Side-chain swaps in a nanobody designed against a PadR-family regulator

The target was the transcription regulator PadR N-terminal domain-containing protein.

Target sequence: MNGKISSDLLRGHTDTIVLKILMDGDSYGYEIYKKIIEKSEGVYELKEATLYSSFRRLEKDGNIISYWGDETLGGRRKYYKITPLGEDVYNLNKHDWEFAKKIIDKLL

Starting nanobody, numbered sequentially rather than by an antibody scheme: DVQLQASGGGSVQAGGSLRLSCVASQNISIFRVMGWYRQVPGSQRERVALINSRSSIYAGSVEGRFTISRDNAKNSIYLQMNNLKPEDSAVYYCRALNRNEYWGQGTQVTVSS

Computed backbone of the complex, before any changes:
């Protein structure tokens, strides 16, 4: 894969991407991180600190909740689950992005 | 303590129009999202329309026919339903969300052929 997408270009979209992943099922932090890297084919430059800040913000705002999963060899994992509010926020944010993309394409 | 009061349902012939109203007991600026849902007996509630401070979205089956709007001064949202079809017959519920979820009581819409 050639090239990378700058963090400035991606700013403000991490929350919506996390919500999309959680619409497909509950998940935990490192799994979410891996899914983002895999789905973006490695060009999305995601810092773990940015991702974990997104989890805190989404939980504070009521878009996701967390719970501890079953114990494994490495200890318990913190899982995240999207809430009904989070689903609505995702759908509205996706719509806003598609509109913004359409308008920006016209201006470039 | 938040209460939502839905009204405006009724019976109309196909092709007709209805306007649903949902009045909140508090300033609607406290909600992140508001919307309308509908339910036919034996089925789950389905989303019809959502609105926030910037935009609105619609279920595909109603897009172009239904319009959601809000009036902060009246603490209300509305659903203007035009070109109604028999398949739009359902109980319509308004919902408001912040960290908590609030539902109004339903209002029946019946569209006859």
């Amino acid at each position: 894969m050639n090239g990378k997408i700058s963090s400035d270009l991606l700013r403000g979209h991490t929350d919506t991407i996390v919500l999309k992943i959680l619409m497909d099922g509950d998940s935990y932090g490192y799994e979410i991180y891996k899914k983002i890297i895999e789905k973006s084919e490695g060009v999305y430059e995601l810092k773990e600190a940015t991702l974990y800040s997104s989890f805190r913000r989404l939980e504070k705002d009521g878009n996701i909740i967390s719970y501890w999963g079953d114990e494994t060899l490495g200890g318990r994992r913190k899982y995240y689950k999207i809430t009904p509010l989070g689903e609505d926020v995702y759908n509205l944010n996706k719509h806003d992005w598609e509109f913004a993309k359409k308008i920006i394409d016209k201006l470039l | 303590d938040v209460q939502l009061q839905a009204s405006g349902g009724g019976s109309v012939q196909a092709g007709g129009s209805l306007r649903l109203s949902c009045v909140a007991s508090q300033n609607i600026s406290i909600f992140r999202v508001m919307g309308w849902y509908r339910q036919v007996p034996g089925s789950q509630r389905e989303r019809v329309a959502l609105i926030n401070s910037r935009s609105s979205i619609y279920a595909g089956s109603v897009e172009g026919r239904f319009t959601i709007s809000r009036d902060n001064a009246k603490n209300s949202i509305y659903l203007q339903m035009n070109n109604l079809k028999p398949e739009d017959s359902a109980v319509y519920y308004c919902r408001a969300l912040n960290r908590n979820e609030y539902w109004g009581q339903g209002t029946q819409v019946t569209v006859s052929s």

All structures and effects reported here were predicted by a structural model, and none was verified by experiment.

1. The first mutant carried N98I in CDR3, where Asn98 only grazed the target's Leu85. Predicted binding was much weaker than for the starting design, which served as the reference. The model could not place the mutant reliably. So light a contact did not explain the loss, although a branched, nonpolar residue may have disturbed the loop's shape.

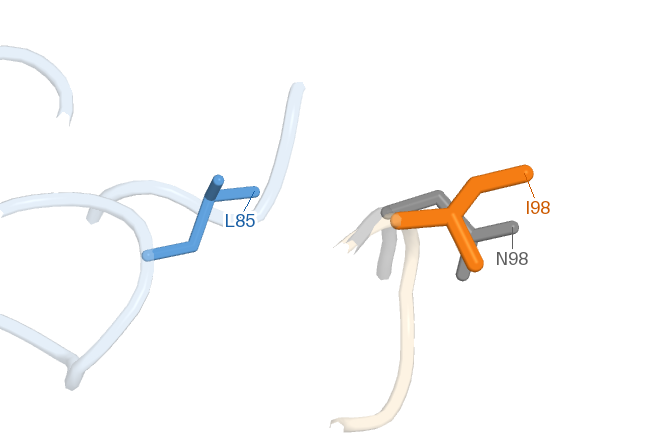
N98I laid onto the reference pose near Leu85, with the old side chain in gray, the new one in orange and the target in blue. Throughout, dashed lines are the polar contacts of just the one model drawn; some don't hold up in repeat predictions, and the text doesn't count them.

2. In CDR2, I57V shortened a side chain that lay against the target's Asn91, Leu92 and His95. The swap was predicted to impair binding severely, and no dependable complex emerged. Valine, one carbon smaller, probably could not cover this stretch of helix.

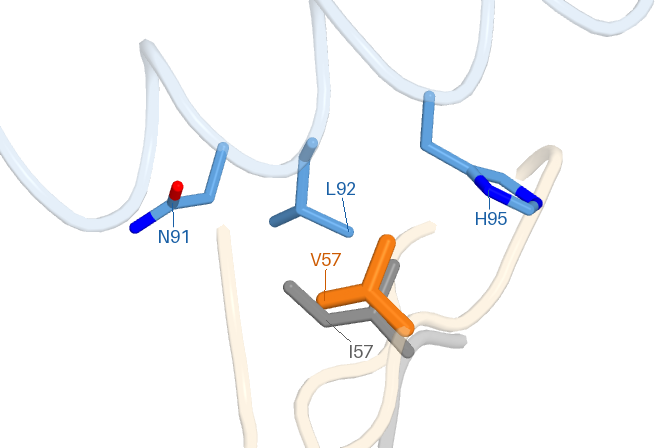
I57V beside the target's Asn91, Leu92 and His95.

3. S55A removed the CDR2 hydroxyl of Ser55, a residue hydrogen-bonded to the target's Asp96. Predicted affinity fell sharply, and the binding geometry became uncertain. A small polar group seemed to suit this spot beside a carboxylate better than a methyl group did.

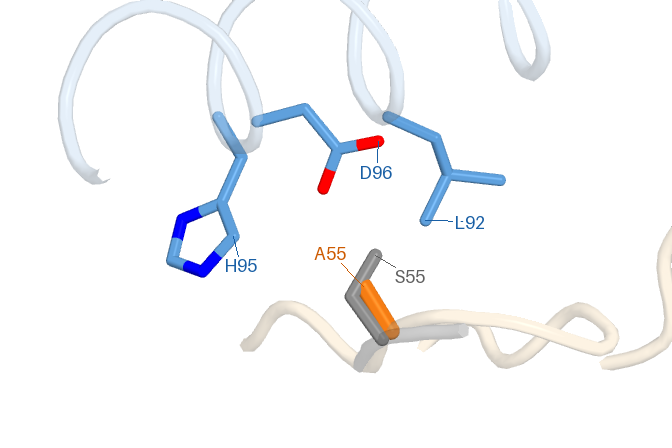
S55A with the target's Leu92, His95 and Asp96.

4. Leu97 in CDR3 rested on the target's Leu85 and Asp88, and L97I exchanged it for its isomer. This mutant was a far poorer predicted binder, with no trustworthy pose. Since size and hydrophobicity hardly changed, the site was presumably sensitive to shape.

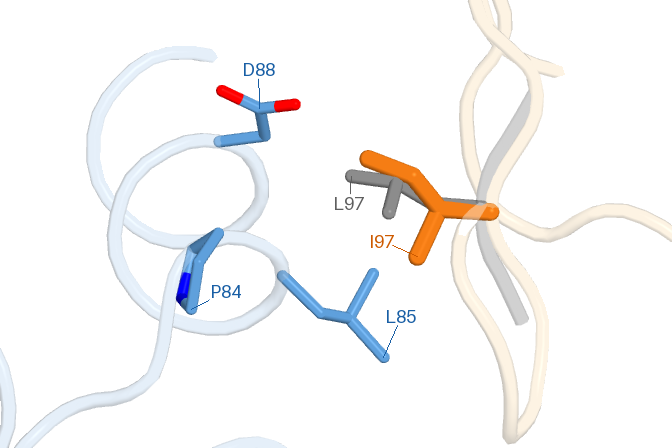
L97I laid onto the reference pose by the target's Pro84, Leu85 and Asp88.

5. N98D gave a negative charge to the residue that brushed the target's Leu85, while preserving its outline. Predicted binding was weaker, and the mutant's position on the target was unresolved. The nearby acidic Asp88 of the target may have repelled it, but the earlier isoleucine result suggested that more than charge mattered here.

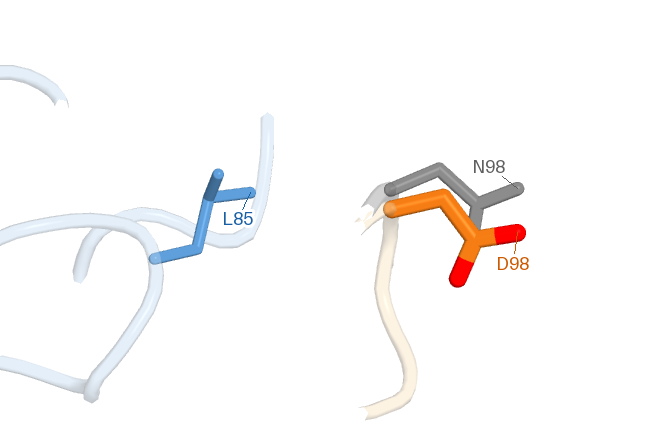
N98D near the target's Leu85.

6. L97P put a proline in place of the leucine lying over the target's Leu85 and Asp88. Predicted affinity fell. No reliable complex was obtained, perhaps because the ring constrained the CDR3 backbone and offered nothing in return for the leucine's contacts.

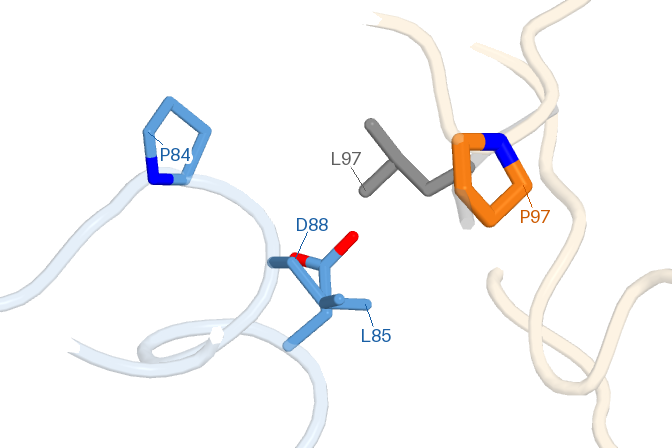
L97P superposed on the reference pose, with the target's Pro84, Leu85 and Asp88.

7. Arg54 in CDR2 formed a salt bridge with the target's Asp96, and R54K kept its positive charge. The mutant was a poorer predicted binder and could not be positioned with confidence. Charge alone appeared insufficient, possibly because lysine lacks arginine's reach and its broad hydrogen-bonding head.

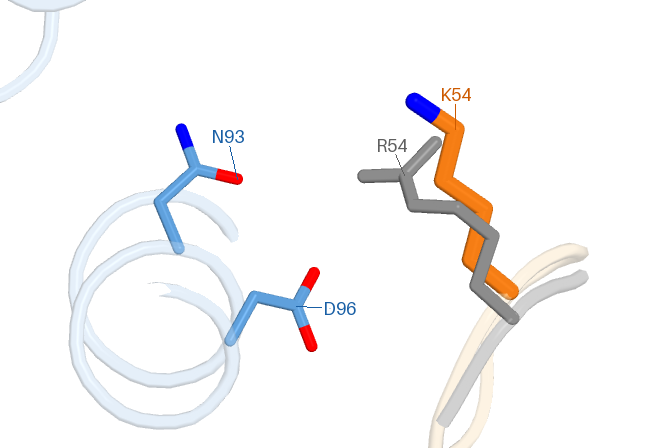
R54K next to the target's Asn93 and Asp96.

8. This mutant combined L50I and S56L in CDR2 with L97R and R99P in CDR3. On the target, the binder's Leu50 had met Asp88, Ser56 had skimmed His95, Leu97 had covered Leu85 and Asp88, and Arg99 had hydrogen-bonded to the backbone of Glu59 and Lys60. Together the swaps were predicted to impair binding greatly, leaving no credible pose. Crowding at position 97 or a stiffened CDR3 could have contributed, but no single swap could be blamed.

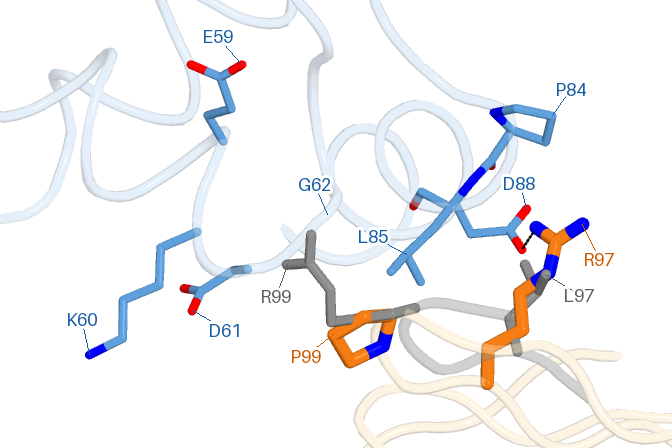
L97R and R99P with the target's Glu59 to Gly62, Pro84, Leu85 and Asp88.

9. S56D introduced an acid where Ser56 made only glancing contact with the target's His95. Predicted binding was essentially unchanged, and the starting design remained the reference. Asp56 touched His95 just as lightly, suggesting that this side chain lay outside the working interface.

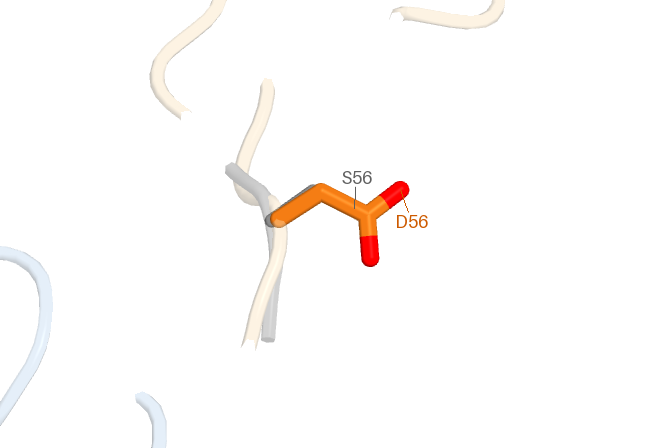
S56D, with no target residue near enough to be drawn.

10. In CDR1, V33I added a carbon to a valine that sat against the target's Asp88 and Leu92. Predicted affinity fell, and the model settled on no firm arrangement. Valine probably already filled the space available against the helix.

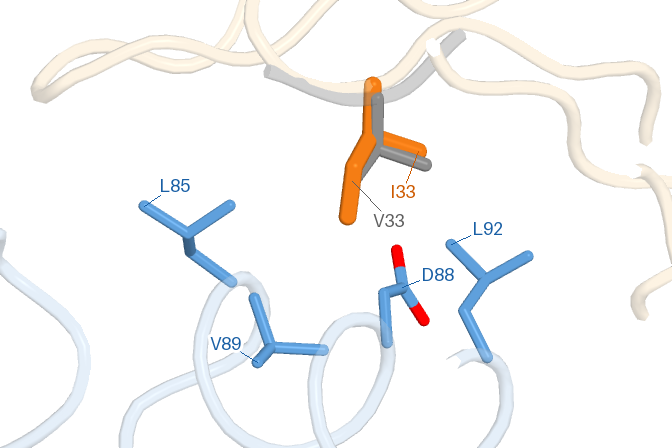
V33I facing the target's Leu85, Asp88, Val89 and Leu92.

11. L97T placed a smaller, polar residue where leucine contacted the target's Leu85 and Asp88. The swap was predicted to improve binding, and this mutant became the reference. Thr97 kept the contact with Leu85 and hydrogen-bonded to Asp88. Elsewhere, the binder's framework Arg47 came to rest on the target's Asn91, while Ser55 lost its bond to the target's Asp96. Threonine likely suited this partly greasy, partly charged site by offering both a methyl and a hydroxyl, the latter missing from leucine, isoleucine and proline.

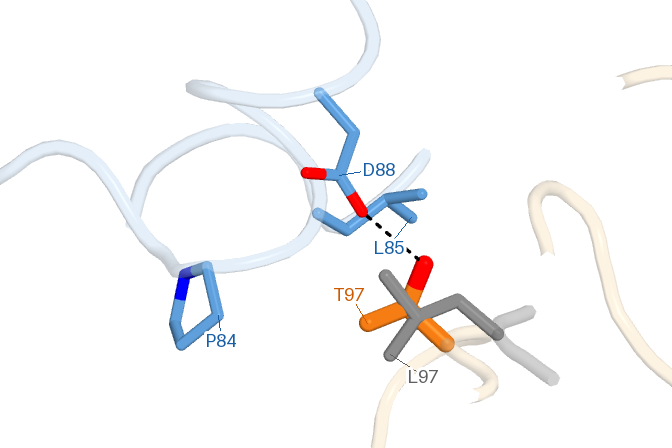
L97T with the target's Pro84, Leu85 and Asp88.

12. I57L moved the branch point of the side chain spanning the target's Asn91, Leu92 and His95. Predicted binding was stronger, so the swap joined L97T in the reference. Leu57 touched the same residues, and the bond from the binder's Ser55 to the target's Asp96 returned. Leucine may have seated CDR2 more comfortably while retaining the bulk that valine lacked.

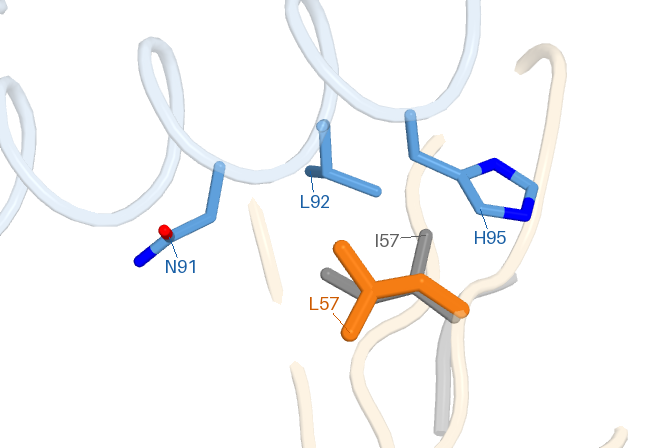
I57L against the target's Asn91, Leu92 and His95.

13. In the reference, Arg99 now hydrogen-bonded to the backbone of the target's Lys60 and leaned on Gly62. Replacing it through R99V gave a poorer predicted binder. Val99 only brushed the target's Gly62, Thr83, Pro84 and Leu85. The binder's Thr97 gained contact with Pro84, but Ser55 again let go of Asp96. In this setting, loose nonpolar contact apparently did not make up for the lost hydrogen bonds.

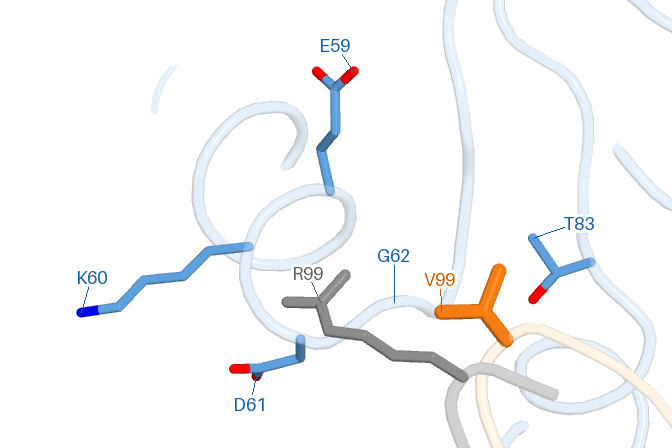
R99V with the target's Glu59 to Gly62 and Thr83.

14. S56F set an aromatic ring where serine skirted the target's Leu92 and His95. Predicted affinity held about level, and the swap was not kept. Phe56 hydrogen-bonded to His95 through its backbone rather than its ring. As with aspartate, the identity of this side chain seemed to matter little.

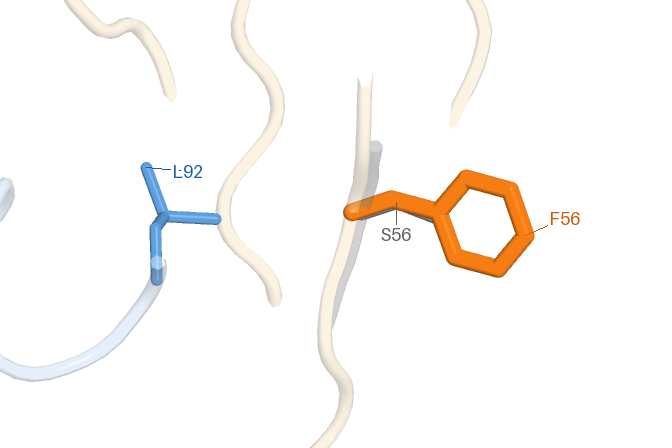
S56F near the target's Leu92.

15. The next mutant combined R32G in CDR1 with L50I, N52S and R99V. The binder's Arg32 had bonded to the backbone of the target's Asp61 and lain against Leu85. Leu50 had contacted the target's Asp88 and Leu92, Asn52 its Leu92, and Arg99 its Lys60 backbone and Gly62. The combination was a better predicted binder, and all four swaps entered the reference. Gly32 and Ser52 merely grazed Leu85 and Leu92 respectively, Ile50 kept the Leu92 contact, and Val99 settled onto the target's Gly62 and Thr83. The binder's Val33 also reached Leu85, Thr97 reached Pro84, and Asn98 formed a backbone-to-backbone hydrogen bond with Leu85. Smaller side chains may have let the loops approach more closely. No swap could be credited individually, and R99V alone had lowered predicted affinity.

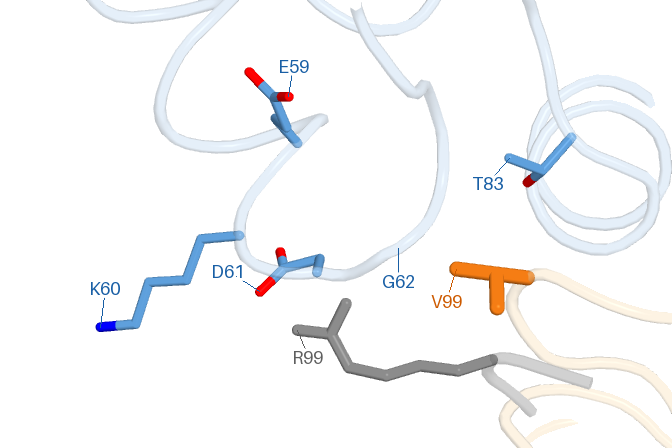
R99V with the target's Glu59, Lys60, Asp61, Gly62 and Thr83.

16. S52T added a methyl group to the CDR2 serine at the fringe of the target's Leu92. This was predicted to impair binding. Thr52 made no firmer contact with Leu92, and the binder's Leu57 lost touch with the target's Asn91. The added branch may have nudged the loop out of position.

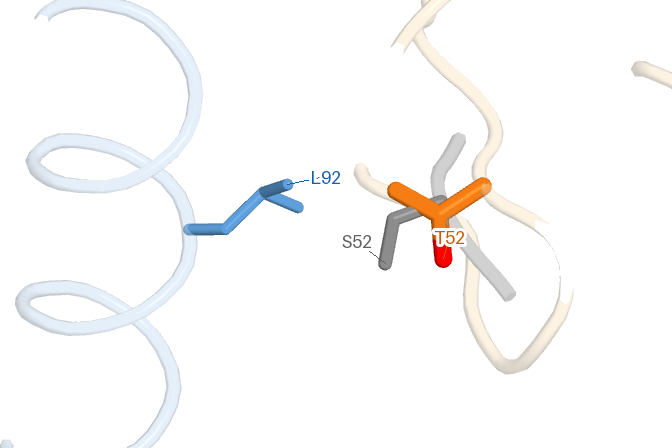
S52T beside the target's Leu92.

17. V33I, I50D, S56W and T97H were made together. On the target, the binder's Val33 had contacted Leu85, Asp88 and Leu92, Ile50 had rested on Leu92, and Ser56 had brushed Leu92 and His95. Thr97 had lain against Pro84 and Leu85 while bonding to Asp88. Predicted affinity fell steeply, and no pose could be trusted. The effects were inseparable, but V33I had already been unfavorable alone, Asp50 would bring a charge against a leucine, and His97 would replace a well-placed hydroxyl with a bulky ring.

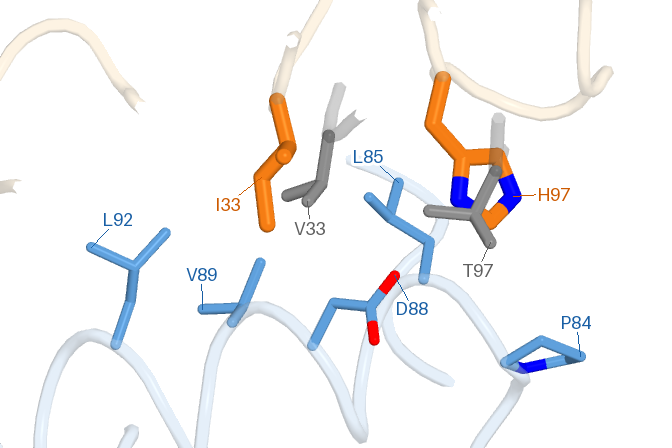
V33I and T97H with the target's Pro84, Leu85, Asp88, Val89 and Leu92.

18. V99R restored arginine where valine sat against the target's Gly62 and Thr83. Predicted binding was about the same, and the reference kept valine. Arg99 hydrogen-bonded to the backbone of the target's Glu59 and contacted Ile65, apparently an even trade. Valine was therefore unlikely to have driven the gain in mutant 15, and the preference at this position seemed to depend on the surrounding residues.

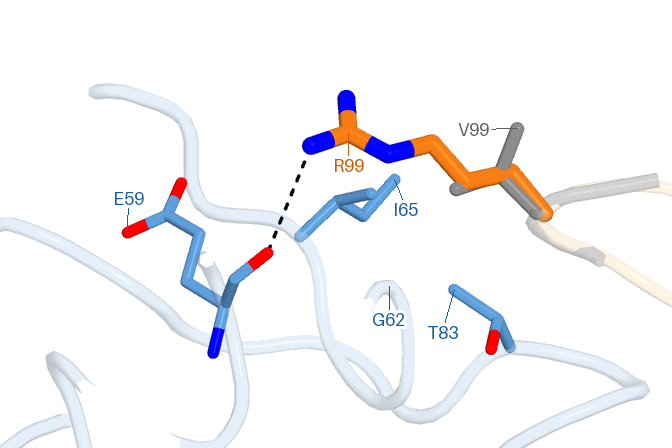
V99R with the target's Glu59, Gly62, Ile65 and Thr83.

The best design overall was mutant 15, carrying R32G, L50I, N52S, I57L, L97T and R99V. It was a far better predicted binder than the starting nanobody, and its interface was modelled with confidence.

Final sequence: DVQLQASGGGSVQAGGSLRLSCVASQNISIFGVMGWYRQVPGSQRERVAIISSRSSLYAGSVEGRFTISRDNAKNSIYLQMNNLKPEDSAVYYCRATNVNEYWGQGTQVTVSS

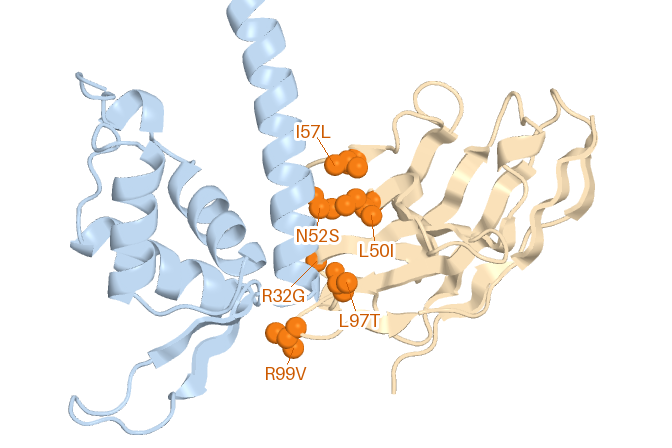
The final complex, with the target in pale blue, the binder in pale orange and the side chains that differ from the start as orange spheres.

The predictions favored a binder fitted closely to the target's helical face from Pro84 to Asp96. At the target's Asp88, they favored polar partners: a salt bridge from the binder's Arg95 and a hydrogen bond from Thr97, which also covered Pro84 and Leu85. Around the target's Leu92, they favored aliphatic side chains of the right size, namely Val33, Ile50 and Leu57, the last extending to Asn91 and His95. The binder's Ser55 supplied a small polar partner for Asp96, and Asn98 held Leu85 through its backbone. At the margins, the binder's Arg47 met Asn91 and Glu101 met Pro84. Binder position 56 tolerated very different residues, and position 99 accepted valine or arginine in the final setting.

The predictions argued against enlarging the binder's Val33 or Ser52, shortening residue 57, removing the Ser55 hydroxyl, and placing isoleucine or proline at 97. Replacing Asn98 with isoleucine or aspartate, or Arg54 with lysine, was also disfavored in the starting design, although Arg54 was not among the final design's main contacts. Even conservative swaps often weakened predicted binding, so matching a residue's chemical class appeared insufficient without also matching the shape of its site.